The binder covered a patch of loops and adjoining helices on Corynebacterium 6-O-methylguanine DNA methyltransferase, where leucine, isoleucine and proline side chains lay among acidic groups and exposed backbone.

Target sequence: MSEPEDVAQHVLNIAALIPPGNVSTYGEVGKAAGVGPRQVGSIMRQWGSRVSWWRVIKADGTSHDFDRAQAHWEAEGIPLRGKAVRMDLCGLDHKDLGNIAKQ

Starting minibinder, 93 residues: PPPTPAEQRLAILRRSIVRIIEYFERGEEVPAESILSVLRRYREARGEDLSEVDALKTPEAVDAFLQRLRESGEYRAIKAQHRLDERRAAERQ

Co-folded model of the target and the binder:
Amino acid sequence: MSEPEDVAQHVLNIAALIPPGNVSTYGEVGKAAGVGPRQVGSIMRQWGSRVSWWRVIKADGTSHDFDRAQAHWEAEGIPLRGKAVRMDLCGLDHKDLGNIAKQ
Amino acid sequence: PPPTPAEQRLAILRRSIVRIIEYFERGEEVPAESILSVLRRYREARGEDLSEVDALKTPEAVDAFLQRLRESGEYRAIKAQHRLDERRAAERQ
């Protein structure tokens, strides 16, 4: 079985910290993991199916795959405005993620 | 000392409840299922009975619950602890 390299695994571990009902962004996950948002995006495209990818979204609250994300968001009670997640109600920034990671 | 994972989870949930009540007070709509998800997760994380939340079956029932909650001692405590959570988080930065 193929495994992600160390930096990709770190990004996936950070993404896995996002609890059900909350989301974060590529940029904020990147800040928590020490990489840029484009690299987070690349890692999520390649490996995101192994984690709760619908909880890592664009800064404007939208998903690259709204149809698939919508079912997950609805199941977790993630609040929406139109096709975008209400980031003000459920968004986690890199400081939130860092605090969760510290345990 | 940093918060435990359980304490951090509660801090996040309290933040969400405060924001929901603020939106409710301003007349801004939040979908009822989203409110229920937050309320249920909060009560569950505290080990509290879920029957009151699980009995809320309509948007009107959720609104009535929020009206009672915002005037309650429970909410006053949530809001006070949220302020402390934010102060402690800022001190750790």

All structures and binding effects described here were computed, not observed. The binder met the target mainly through its first two helices. Each variant was made by mutating the template, the best design so far, and its mutations were carried forward only if it improved on that template.

The combination I12V, S34D and R41A was predicted to be very harmful to binding. In the template, I12 packed against target L92 and I100, while S34 and R41 hydrogen-bonded to the target backbone at G77 and P20. The variant had no reliable pose, perhaps because it trimmed side chains and added negative charge near an acidic surface.

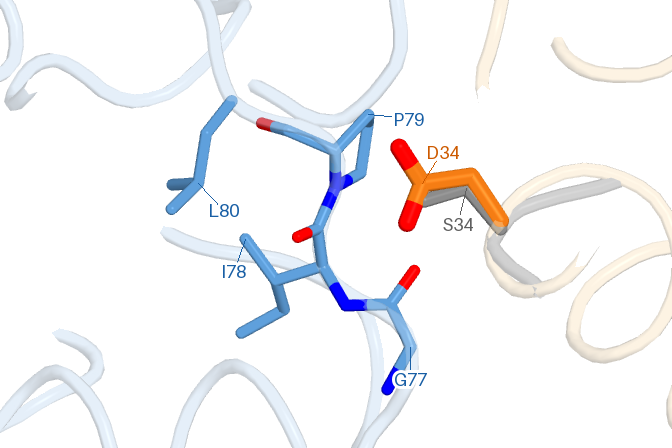
S34D near target G77 and P79, overlaid on the template pose, with the old side chain gray, the new orange and target residues blue. Throughout, dashed lines are the polar contacts of just the one model drawn; a bond that most other predictions lack is treated as absent in the text.

With R9L, I12Y and R92N, the complex was expected to form far less readily. Binder R9 had hydrogen-bonded to target N22 and the P20 backbone, which a leucine side chain cannot do. Tyrosine may also have crowded the space filled by I12, whereas R92 had only grazed the target.

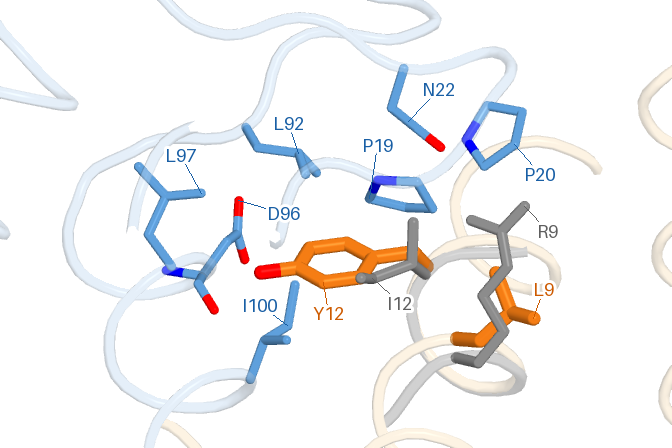
I12Y and R9L near target P20, N22 and L92, overlaid on the template pose.

The P3E, R15L and Y23F variant was modelled as a much weaker binder. Binder P3 was peripheral, but R15 had formed a salt bridge with target D96, and Y23 a hydrogen bond with target D88. Removing the charge and the hydroxyl plausibly deprived both aspartates of partners.

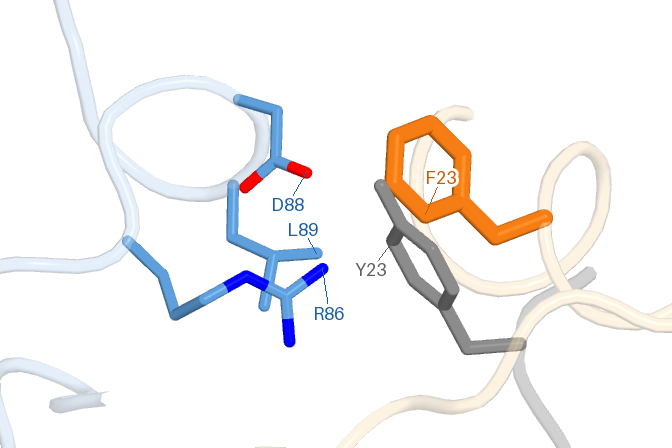
Y23F beside target R86, D88 and L89.

R19L and E33P were expected to leave affinity about intact. The pose changed, however. Binder R19 had hydrogen-bonded to the target's D88 backbone, whereas L19 lay against target G21, and P33 met target L17 and Q103. The tie therefore said little about leucine in the original arrangement, and the template was retained.

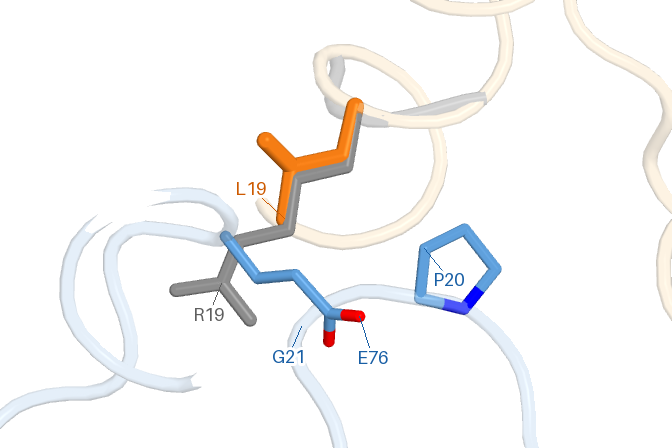
R19L near target P20, G21 and E76, with the old binder overlaid on the new pose.

Together, I12Q and R19H were computed to harm binding. No dependable pose emerged, but glutamine would have brought a polar amide against the target's nonpolar L92 and I100, and histidine may have been too short to reach its D88 backbone.

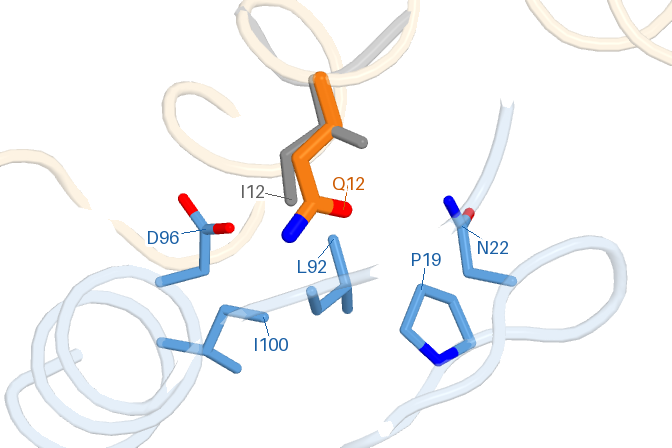
I12Q near target L92 and I100, overlaid on the template pose.

After S16T and R19Y, the complex was predicted to form less readily. Both original residues had hydrogen-bonded to the target backbone, at L89 and D88 respectively. A branched threonine and a rigid aromatic ring may have fitted this loop less well.

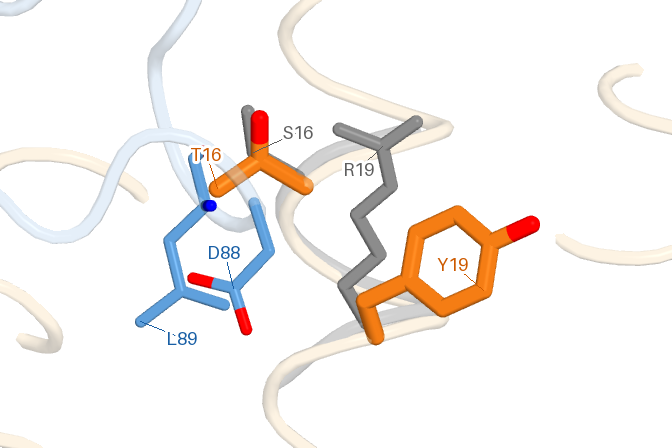
R19Y and S16T near target D88 and L89, overlaid on the template pose.

The variant carrying R19K and Q93M was a weaker binder in the prediction. Lysine kept the charge but lacked arginine's flat guanidinium group, which may have suited the target backbone at D88. The binder's terminal Q93 had rested on target K95, so either mutation could have been responsible.

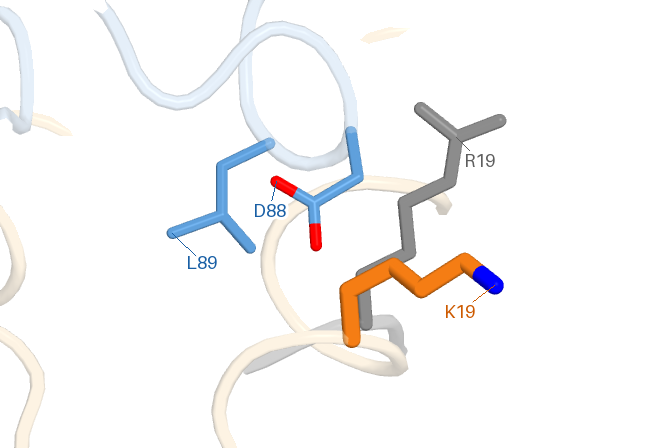
R19K beside target D88 and L89.

T4S, S16A and Y23E were expected to lower affinity. Binder T4 had scarcely met the target, but alanine removed the hydroxyl available to the target's L89 backbone. Glutamate replaced a ring packed against target D88 and L89 with a charge likely to repel the aspartate.

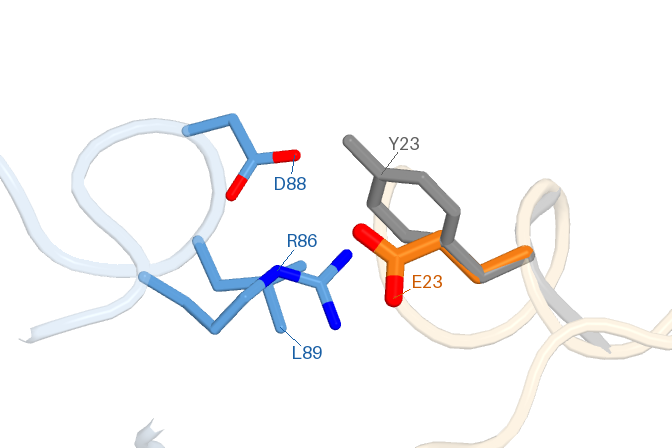
Y23E near target D88 and L89, overlaid on the template pose.

The predicted effect of I12V, R15E and R92K on binding was severely harmful. Reversing the charge at binder position 15 would have turned the salt bridge with target D96 into a repulsion, while valine offered less surface to target L92 and I100. Neither effect was tested alone.

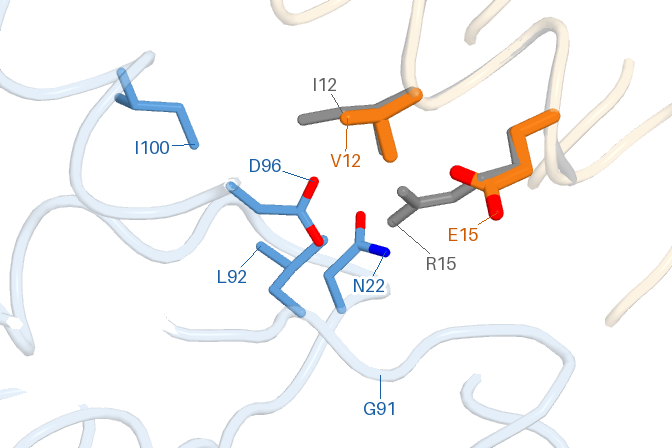
I12V and R15E near target L92, D96 and I100, overlaid on the template pose.

With I12T and R92K, the modelled complex formed less readily. Because binder R92 had only brushed target N99, the likelier cause was the smaller, more polar threonine facing target L92 and I100.

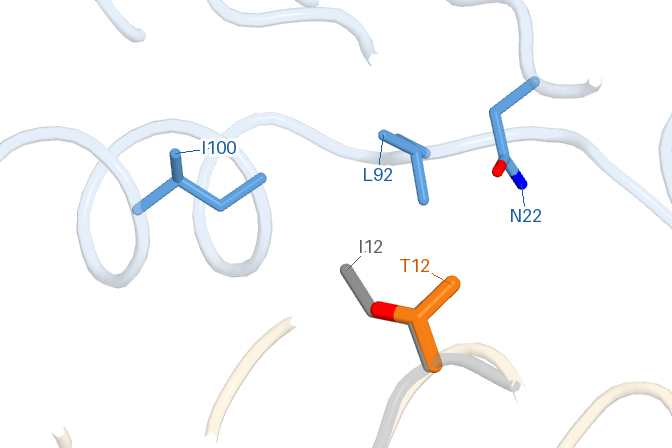
I12T near target N22, L92 and I100, overlaid on the template pose.

The Q8E, R9F and S37A variant was predicted to bind more weakly than the template. Binder Q8 had lain against target N99 and I100, and glutamate there would have added negative charge near target D96. The other mutations removed side chains able to maintain hydrogen bonds to target N22 and the backbone of P20 and E76.

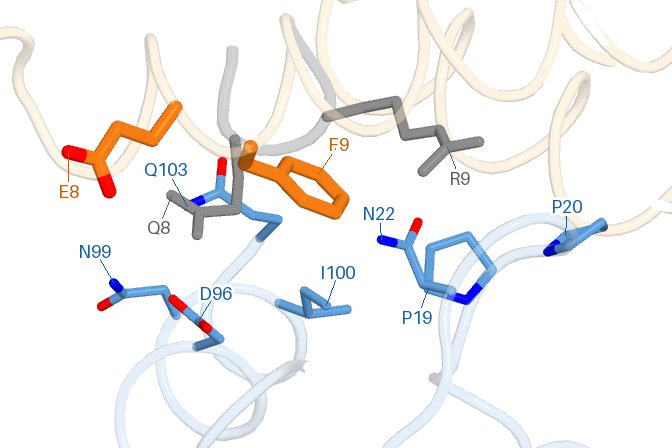
R9F and Q8E beside target P20, N22, D96, N99 and I100.

P5L, R9Y and R41I were expected to lower affinity sharply. Binder P5 had rested on target Q103, and both arginines had hydrogen-bonded to the target's P20 backbone. Losing these long donors may explain why the variant could not be placed with confidence.

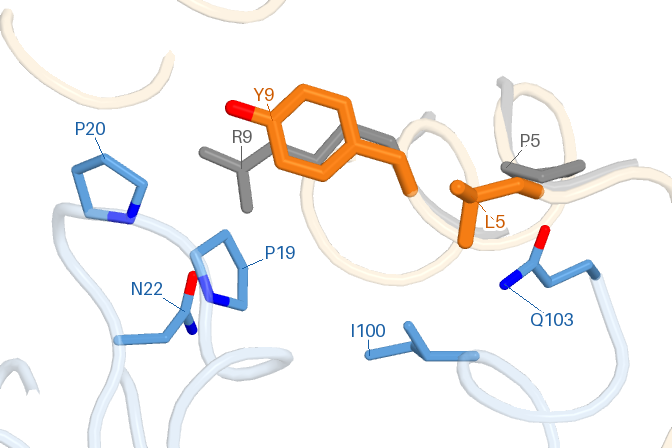
R9Y and P5L near target P20, N22 and Q103, overlaid on the template pose.

For predicted binding, P5S with R41H was highly detrimental. Serine lacked the ring that had met target Q103, and histidine, shorter than arginine and mostly uncharged, probably could not reproduce the contacts with target P20 and G21.

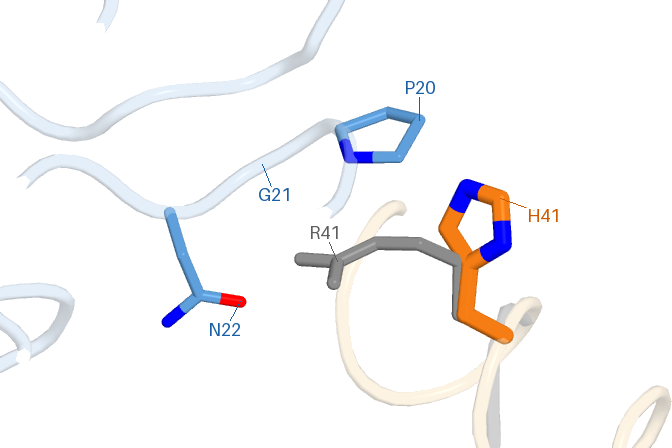
R41H near target P20, G21 and N22, overlaid on the template pose.

Given A11I and S37A, the complex was predicted to form far more readily, and this variant became the template. Local contacts did not explain the gain: binder position 11 had no steady target contact before or after, and A37 gave up a hydrogen bond to the target's E76 backbone for a glancing touch. Elsewhere, binder P3 and P31 gained packing against target N99 and P79 respectively, and binder Q8 gained a hydrogen bond to N99, suggesting a subtle reseating.

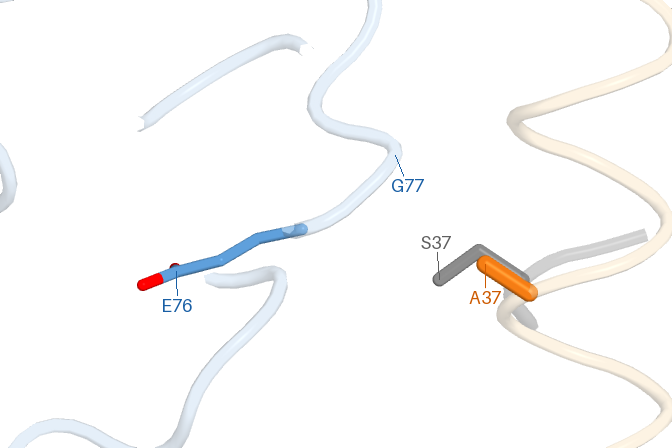
S37A beside target E76 and G77.

Built from this new template, the E29L and A37E variant was computed to be a far weaker binder. Binder E29 had hydrogen-bonded to target R86 through its own backbone, which leucine could in principle also do. The more suggestive change was at position 37, where a larger, negative side chain would have faced target E76.

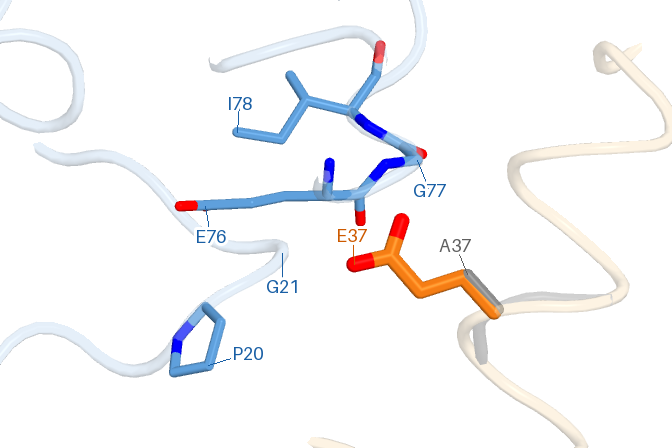
A37E near target E76 and G77, overlaid on the template pose.

Q8T, I12M and R41V were expected to reduce affinity greatly. Threonine may have fallen short of target N99, and flexible methionine may have fitted target L92 poorly. In this template, R41 packed against target P20 and hydrogen-bonded to the E76 backbone, a role valine was unlikely to fill.

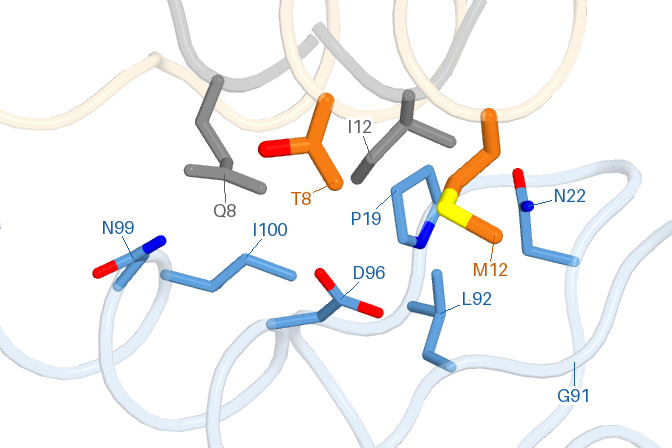
I12M and Q8T beside target L92, N99 and I100.

Q8F, E48L and L50V were predicted to benefit binding, and all were kept. Binder F8 lost glutamine's hydrogen bond to target N99 but still packed against N99 and I100, and now reached target P19, L92 and D96. Binder R41 also gained packing against target E76. The ring's wider coverage of a largely nonpolar patch plausibly drove the gain, although binder loop positions 48 and 50, without steady target contacts, could have helped indirectly.

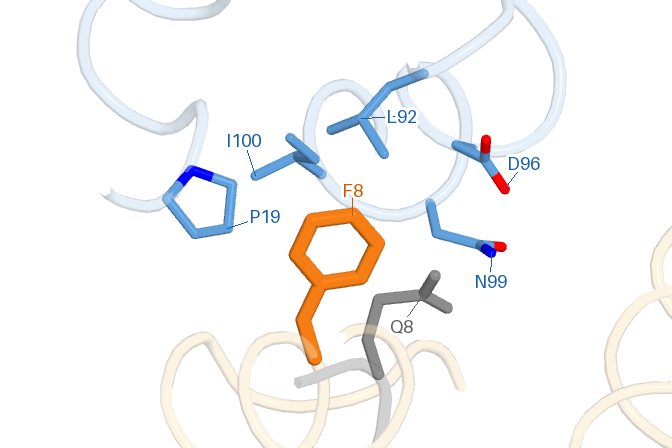
Q8F beside target P19, L92, D96, N99 and I100.

The best design thus carried Q8F, A11I, S37A, E48L and L50V. It had a confidently modelled interface and was predicted to bind far better than the starting design.

Final sequence: PPPTPAEFRLIILRRSIVRIIEYFERGEEVPAESILAVLRRYREARGLDVSEVDALKTPEAVDAFLQRLRESGEYRAIKAQHRLDERRAAERQ

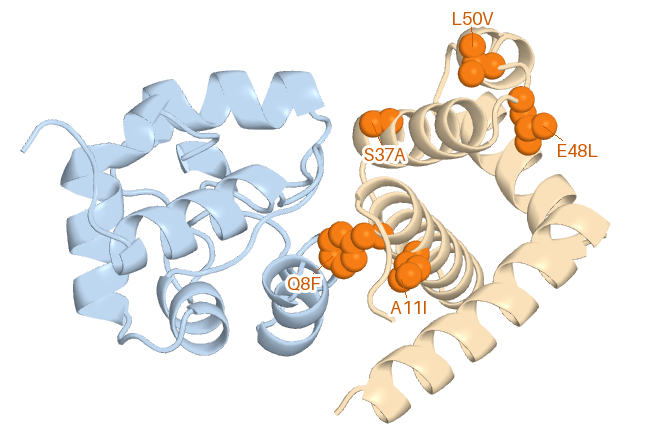
The final complex, with the target pale blue, the binder pale orange and side chains that differ from the start as orange spheres.

The predictions favored a nonpolar center on the binder's first helix, with phenylalanine at position 8 and isoleucine at 12 over the target patch formed by P19, L92 and I100. Around it, they favored partners for acids and exposed backbone: binder R15 for target D96, R19 and Y23 for target D88, S34 for target G77, and the long R41 for target P20 and E76. Alanine at binder position 37 did well when paired with isoleucine at 11.

The changes to avoid were acidic residues facing the target's carboxylates, smaller, polar or bulkier replacements for binder I12, and loss of the binder's arginines at 9, 15 and 41. Because every variant combined mutations, these preferences remained inferences about individual positions.